The target was a dinitrogenase iron-molybdenum cofactor biosynthesis domain-containing protein from Methanosarcinales.

Target sequence: MRVCIPSFKPGGLNAPVSEHFGHCEIFTLADIDGEKIKGAWPLSNEYEGEHSCEIPVQRILNEKVECMIVGGIGRGPMMGFQQLGIKVYGGASGTVEDTLNLFIEGALKPAGNENFCQGGCH

Starting minibinder sequence: SIEMALYDLYNRAEVWNKKPSEESKEEFKEAAKKVIEEVSEEEFKKFLEEMKKAVSKYPIKDEKEKEKRIKYAKKIVKIVKKMYKEVKKELENQ

Structure prediction before any mutation:
Amino acid sequence: MRVCIPSFKPGGLNAPVSEHFGHCEIFTLADIDGEKIKGAWPLSNEYEGEHSCEIPVQRILNEKVECMIVGGIGRGPMMGFQQLGIKVYGGASGTVEDTLNLFIEGALKPAGNENFCQGGCH
Amino acid sequence: SIEMALYDLYNRAEVWNKKPSEESKEEFKEAAKKVIEEVSEEEFKKFLEEMKKAVSKYPIKDEKEKEKRIKYAKKIVKIVKKMYKEVKKELENQ
């Protein structure tokens, strides 16, 4: 299973989770096999031109991500992920590794109203 | 990009350090090879110095926790340097 977590640079297991999907510095991708974290590596959130929530959603899809784990997310990106069959979980906090461990334990819930942020493609 | 190759190498070093396996070692080596091929040694050294400081920008209030994370970053930098040197020698030996 491949998961994606909004992060502070440089990404990876020890990076703090960014609380907002659309304006995070970087994404951390991770491969999980049962209870094991098999790998973690960065995915860029930089692009030329005006910010658009469709660009990071498409990049994440292209990496074959199955699950997003976020603190906050805008309704636009949330709908985009749902339409693409990418599950979105809330409760991302601490480091990337802290969040991955909570996810593996089944302690995180699907993202709900408490995870929606206002405006933009957050 | 050069920045993404450097971040990938640092991320893979953390995985290798924490969860050593044949797979994580090989991914770490491949990341080092990419940096050697795509990034100048000057830029690589600059990146490593920046990583030692990057933790100070995290939203961490406790000064002891900040120092612990800086010490961790220095440990990862040492691991990255060691792999970089090892892979560079292997490539030079054909």

All structures and outcomes described here were predicted by a structural model and, though plausible, have not been verified by measurement.

## Mutant 1

Against the target, the Arg12Ser + Met51Phe mutant was predicted to perform far worse than the running best, here the starting design. Arg12, in the binder's first helix, had rested against target Trp41, and Met51, in the third, against target Pro10. The mutant could not be placed reliably on the target. Serine may have been too short or phenylalanine too bulky, but their effects could not be separated.

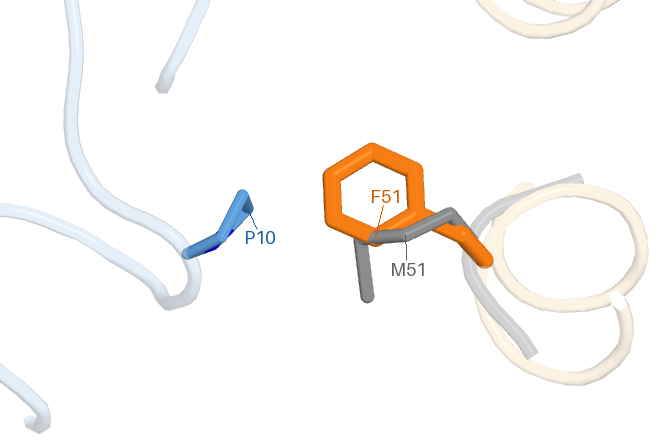
Met51Phe beside target Pro10, with the mutant overlaid on the earlier pose, the old side chain in gray, the new one in orange and the target in blue. Dashes in these pictures mark polar contacts in a single prediction; the text follows the consensus of the predictions, so the two can differ.

## Mutant 2

The predicted effect of Met4Arg + Glu23Lys on affinity was strongly detrimental. Binder Met4 had nestled among target Ile26, Pro42, Leu43 and Ser44, while Glu23, in the second helix, had formed a salt bridge with target Lys38. No dependable binding mode emerged. Either change could have been responsible, since one brought charge to a largely nonpolar patch and the other set lysine opposite lysine.

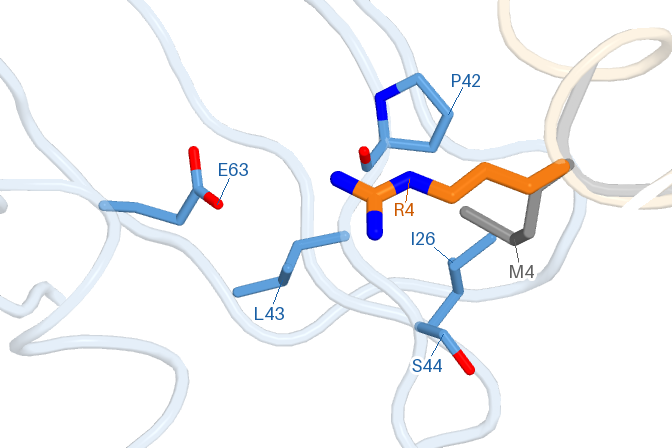
Met4Arg, overlaid on the earlier pose, with target Ile26, Pro42, Leu43, Ser44 and Glu63.

## Mutant 3

Carrying Ala73Gly + Val77Ala, the design was expected to be a weaker binder than the running best. Neither position, both in the binder's fourth helix, touched the target consistently before or after, so contacts did not explain the result. Glycine's flexibility and the loss of nonpolar bulk may have loosened the binder's own fold.

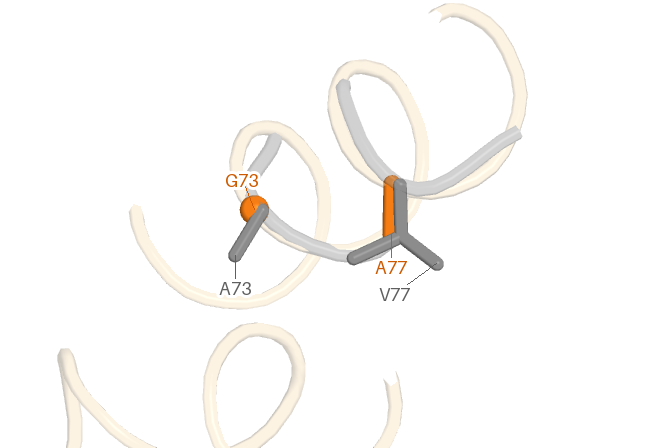
Ala73Gly + Val77Ala, with no target residue near enough to be drawn.

## Mutant 4

For Met4His + Asp8Leu, computed affinity showed a decline from the running best. Histidine only grazed the patch that methionine had filled and no longer reached target Ile26. Leucine merely brushed target Trp41 and Pro42, whereas aspartate had sat against Pro42. Binder Asn11 also lost its hydrogen bonds to the backbone of target Pro10 and Gly11, suggesting that the pair of changes had unsettled the first helix.

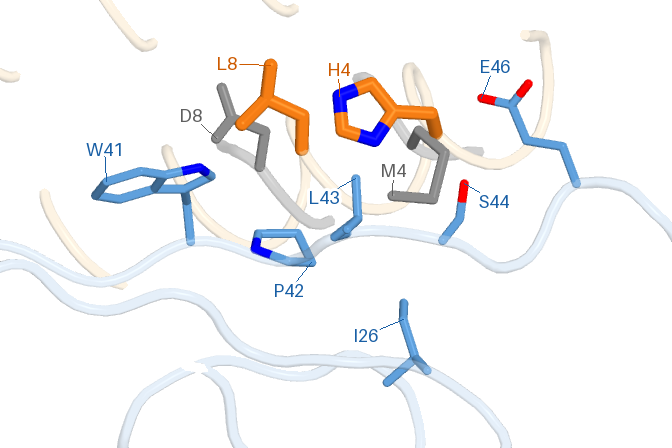
Met4His + Asp8Leu with target Ile26, Trp41, Pro42, Leu43, Ser44 and Glu46.

## Mutant 5

The Tyr58Trp + Lys85Glu mutant's predicted affinity for the target increased, and it became the running best. In a binder loop, Trp58 kept tyrosine's contacts with target Phe8 and Pro16 and its hydrogen bond to the Lys9 backbone, while also reaching Asn14 and Ala15. Binder Arg69 exchanged a hydrogen bond to the backbone of target Asn14 for packing against that residue. Position 85, in the fourth helix, made no lasting target contact in either form. The larger ring was thus the likelier cause, although this mutant alone could not establish that.

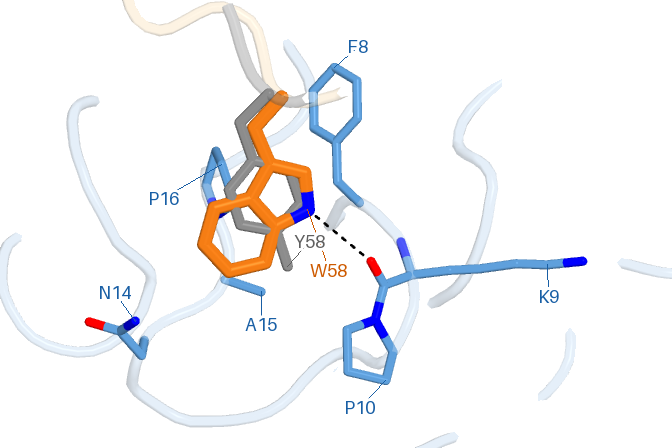
Tyr58Trp among target Phe8, Lys9, Pro10, Asn14, Ala15 and Pro16.

## Mutant 6

The binder bearing Arg12Ile was predicted to engage the target far less tightly than the running best did. Isoleucine gave up arginine's contact with target Trp41, and binder Met4, Asp8 and Asn11 lost their links to target Ile26, Pro42 and Gly11, respectively. New contacts with target Lys9 and Asn14 evidently did not compensate. A short, branched side chain probably could not lie along the indole ring as arginine could.

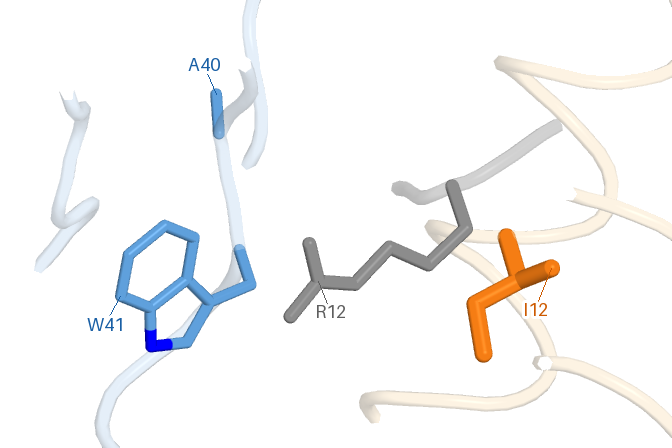
Arg12Ile near target Ala40 and Trp41.

## Mutant 7

Against the target, the Asp8Glu mutant performed better than the running best in the model, and the change was carried forward. Aspartate had touched only target Pro42, whereas glutamate lay against Trp41 as well. Since the charge was unchanged, the gain probably came from the reach of the extra methylene group.

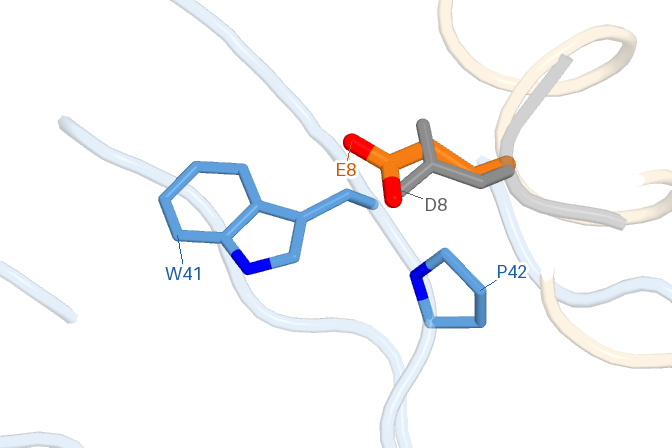
Asp8Glu beside target Trp41 and Pro42.

## Mutant 8

The modelled effect of Trp58Tyr on affinity was strongly detrimental. The restored tyrosine touched target Phe8 and Pro16 and kept the hydrogen bond to the Lys9 backbone, but lacked tryptophan's contacts with Asn14 and Ala15. Binder Arg69 also lost packing and a hydrogen bond with target Asn14. Because Glu85 remained in the binder, this reversion isolated position 58 and supported the value of the larger ring.

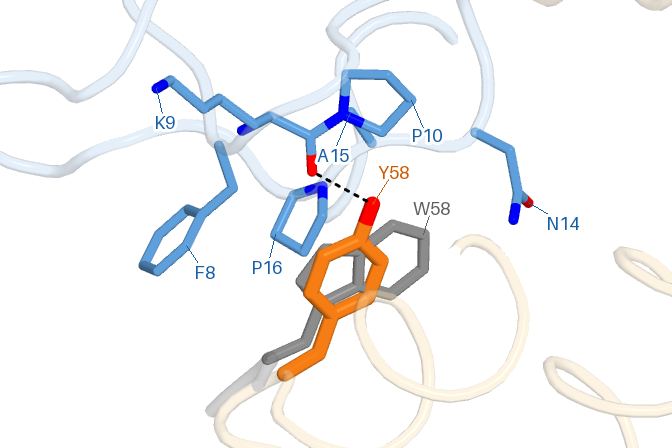
Trp58Tyr among target Phe8, Lys9, Pro10, Asn14, Ala15 and Pro16.

## Mutant 9

Carrying Lys57Leu, the design was predicted to be a much weaker binder than the running best. Neither side chain at this third-helix position made a persistent target contact. Nevertheless, binder Glu8 lost its packing with target Trp41 and Pro42, and binder Asn11 its hydrogen bond to the target Gly11 backbone. The effect appeared indirect, and the contacts did not reveal its origin.

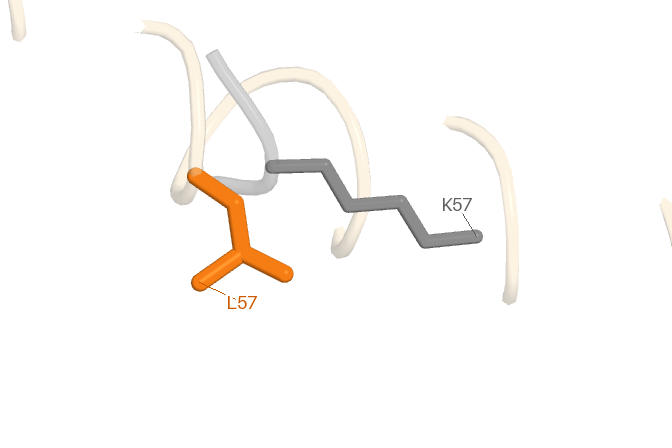
Lys57Leu, with no target residue close enough to be shown.

## Mutant 10

For Pro59Ile, computed affinity showed a steep decline from the running best. Pro59, in the binder loop beside Trp58, had leaned on target Phe8. The mutant adopted a different pose, in which Ile59 touched the target's Gln58 and made a backbone hydrogen bond to it. Proline's rigidity may have held the loop in a shape suited to the original site.

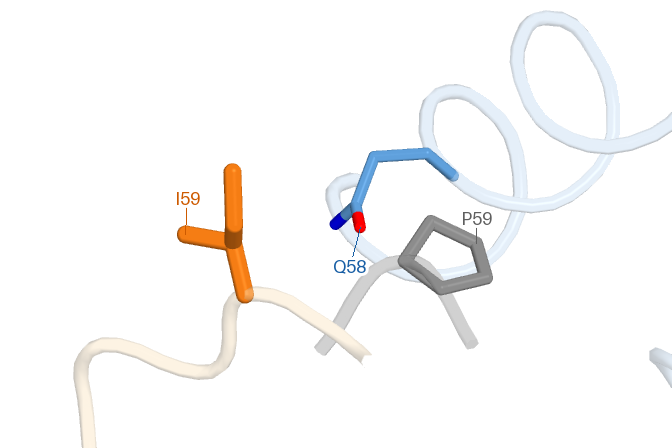
Pro59Ile beside target Gln58, with the old binder overlaid on the new pose.

## Mutant 11

The Arg69Glu mutant's predicted affinity for the target decreased sharply. From the binder's fourth helix, Arg69 had both packed against target Asn14 and hydrogen-bonded to it, but with glutamate the model found no convincing arrangement of the complex. Shorter, oppositely charged and unable to donate hydrogen bonds, the new side chain presumably could not take over that role.

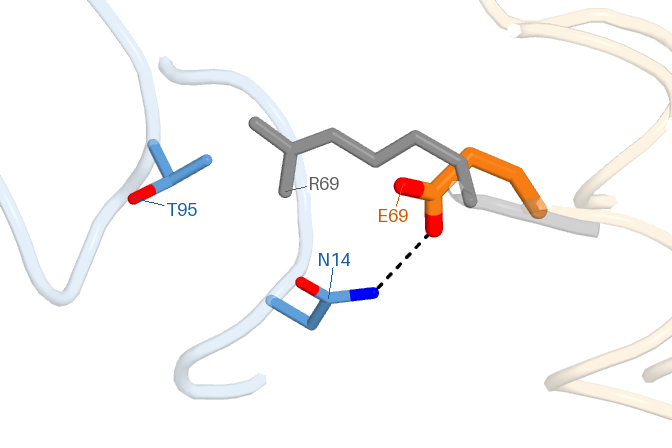
Arg69Glu with target Asn14 and Thr95.

## Mutant 12

The binder bearing Arg12Met was expected to engage the target much less tightly than the running best did. Methionine did not maintain the contact with target Trp41, which binder Glu8 also lost, and binder Val15 parted from target Leu13. Since neither a branched nor a flexible nonpolar side chain had sufficed, arginine's flat, charged guanidinium group probably mattered, perhaps through a cation–π interaction.

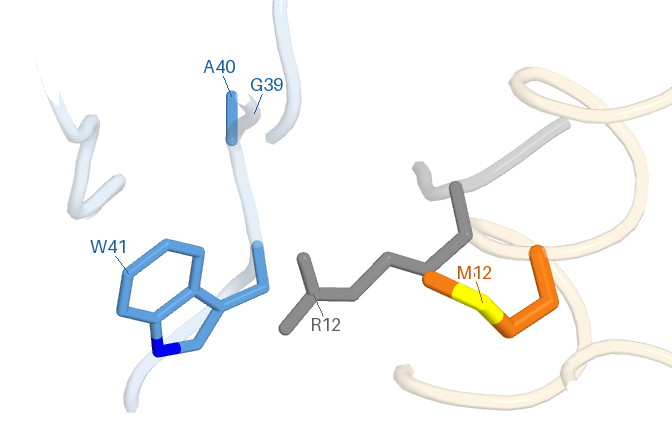
Arg12Met near target Gly39, Ala40 and Trp41.

## Mutant 13

Against the target, the Glu14Lys + Glu23Gln mutant was predicted to perform far worse than the running best. Glu14, in the binder's first helix, had only skimmed the target loop from Gly11 to Asn14, while binder Glu23 had paired with target Lys38. The mutant's placement was too uncertain to interpret. As in Mutant 2, losing the negative charge at position 23 may have contributed, but neither mutant isolated it.

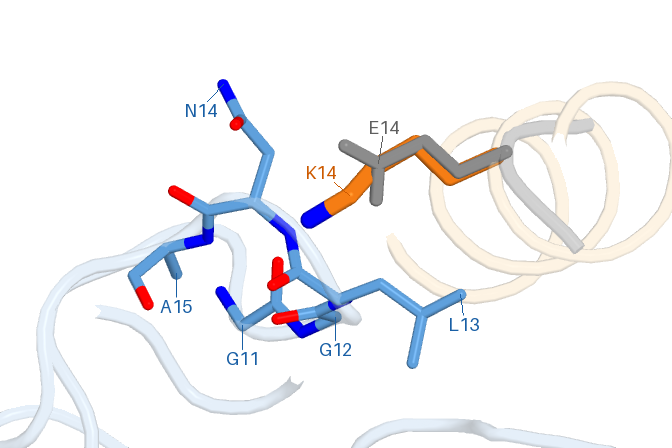
Glu14Lys, overlaid on the earlier pose, with target Gly11, Gly12, Leu13, Asn14 and Ala15.

## Mutant 14

The computed effect of Glu3Ala on affinity was strongly detrimental. Glu3, near the start of the binder's first helix, had formed a salt bridge with target Lys9, and the mutant yielded no trustworthy pose. That pairing, which alanine cannot provide, may have helped to position this end of the helix.

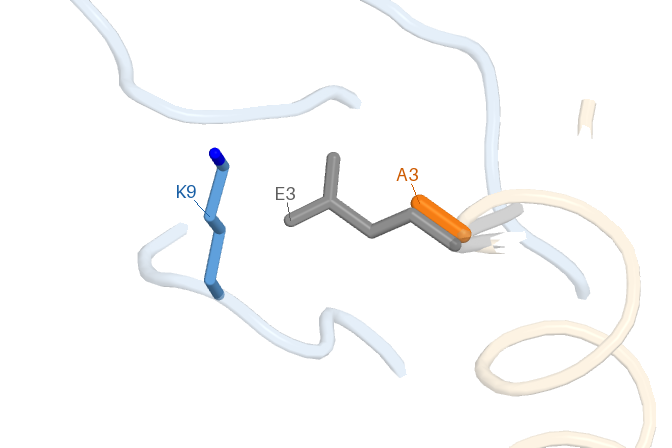
Glu3Ala, overlaid on the earlier pose, beside target Lys9.

## Mutant 15

Carrying Val15Phe, the design was predicted to be a stronger binder than the running best, which it replaced. Valine, in the first helix, had touched target Leu13, Gly39 and Ala40. Phenylalanine kept Leu13 and Gly39 and traded Ala40 for Ile37 and Lys38. Binder Glu14 also settled against target Leu13 and Asn14, hydrogen-bonding to the latter's backbone, although binder Lys18 stopped packing against target Glu97. The broad ring probably covered the target strand more fully than valine could.

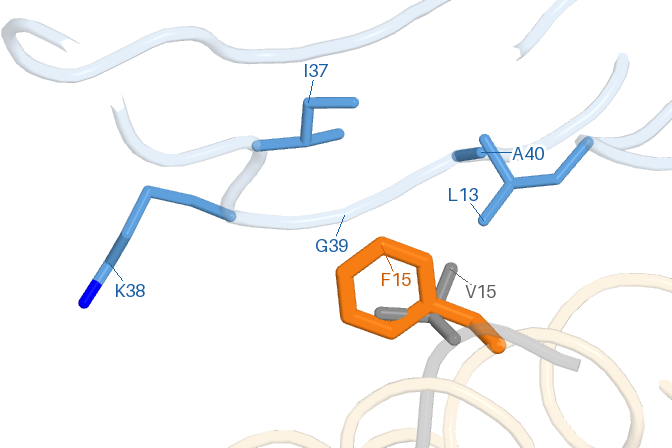
Val15Phe with target Leu13, Ile37, Lys38, Gly39 and Ala40.

## Mutant 16

For Met4Ala, modelled affinity showed a decline from the running best. Methionine had covered target Ile26, Pro42, Leu43 and Ser44, whereas alanine made only a glancing contact with Ser44. Binder Glu8 and Asn11 also lost their links to target Trp41 and Gly11, respectively. A methyl group was probably too small to fill this patch.

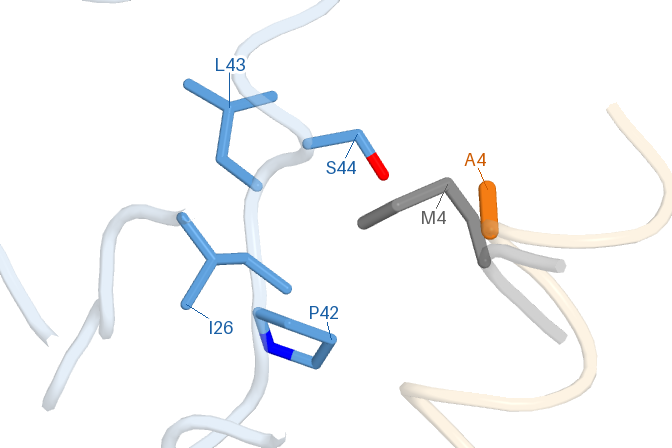
Met4Ala with target Ile26, Pro42, Leu43 and Ser44.

## The overall best design

The overall best was Mutant 15, which carried Asp8Glu + Val15Phe + Tyr58Trp + Lys85Glu and was predicted to bind far better than the starting design.

Final sequence: SIEMALYELYNRAEFWNKKPSEESKEEFKEAAKKVIEEVSEEEFKKFLEEMKKAVSKWPIKDEKEKEKRIKYAKKIVKIVKKMYEEVKKELENQ

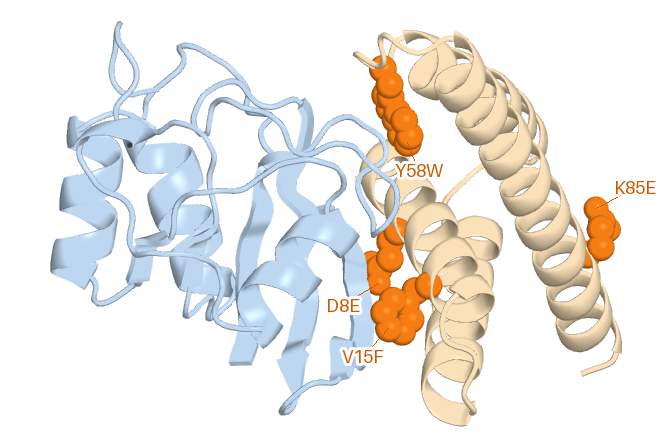
The whole final complex, with the target in pale blue, the binder in pale orange and the side chains that differ from the start as orange spheres.

## What the target wants from a binder

The predictions favored a first helix laid across the target's Lys9 to Asn14 loop and Ile37 to Leu43 strand. Along it, they preferred a long, nonpolar methionine at position 4, glutamate at 8 and arginine at 12 against target Trp41, and an aromatic ring at 15. Binder Tyr7 and Tyr10 packed against target Pro10, and binder Asn11 hydrogen-bonded to the loop backbone, although these positions were never varied. Elsewhere, the model favored tryptophan at 58 spanning the target loop, proline at 59 against target Phe8, and arginine at 69 against target Asn14. Each predicted gain involved enlarging a side chain already at the interface.

Acidic residues also appeared to be preferred at binder positions 3 and 23, although the Glu3 salt bridge was absent from the final model and Glu23 was never changed alone. The predictions argued against shrinking positions 4 or 58, making 12 nonpolar, exchanging the loop proline or reversing the charge at 69. They also called for caution away from the interface, where Lys57Leu and Ala73Gly + Val77Ala lowered computed affinity at positions with no steady hold on the target.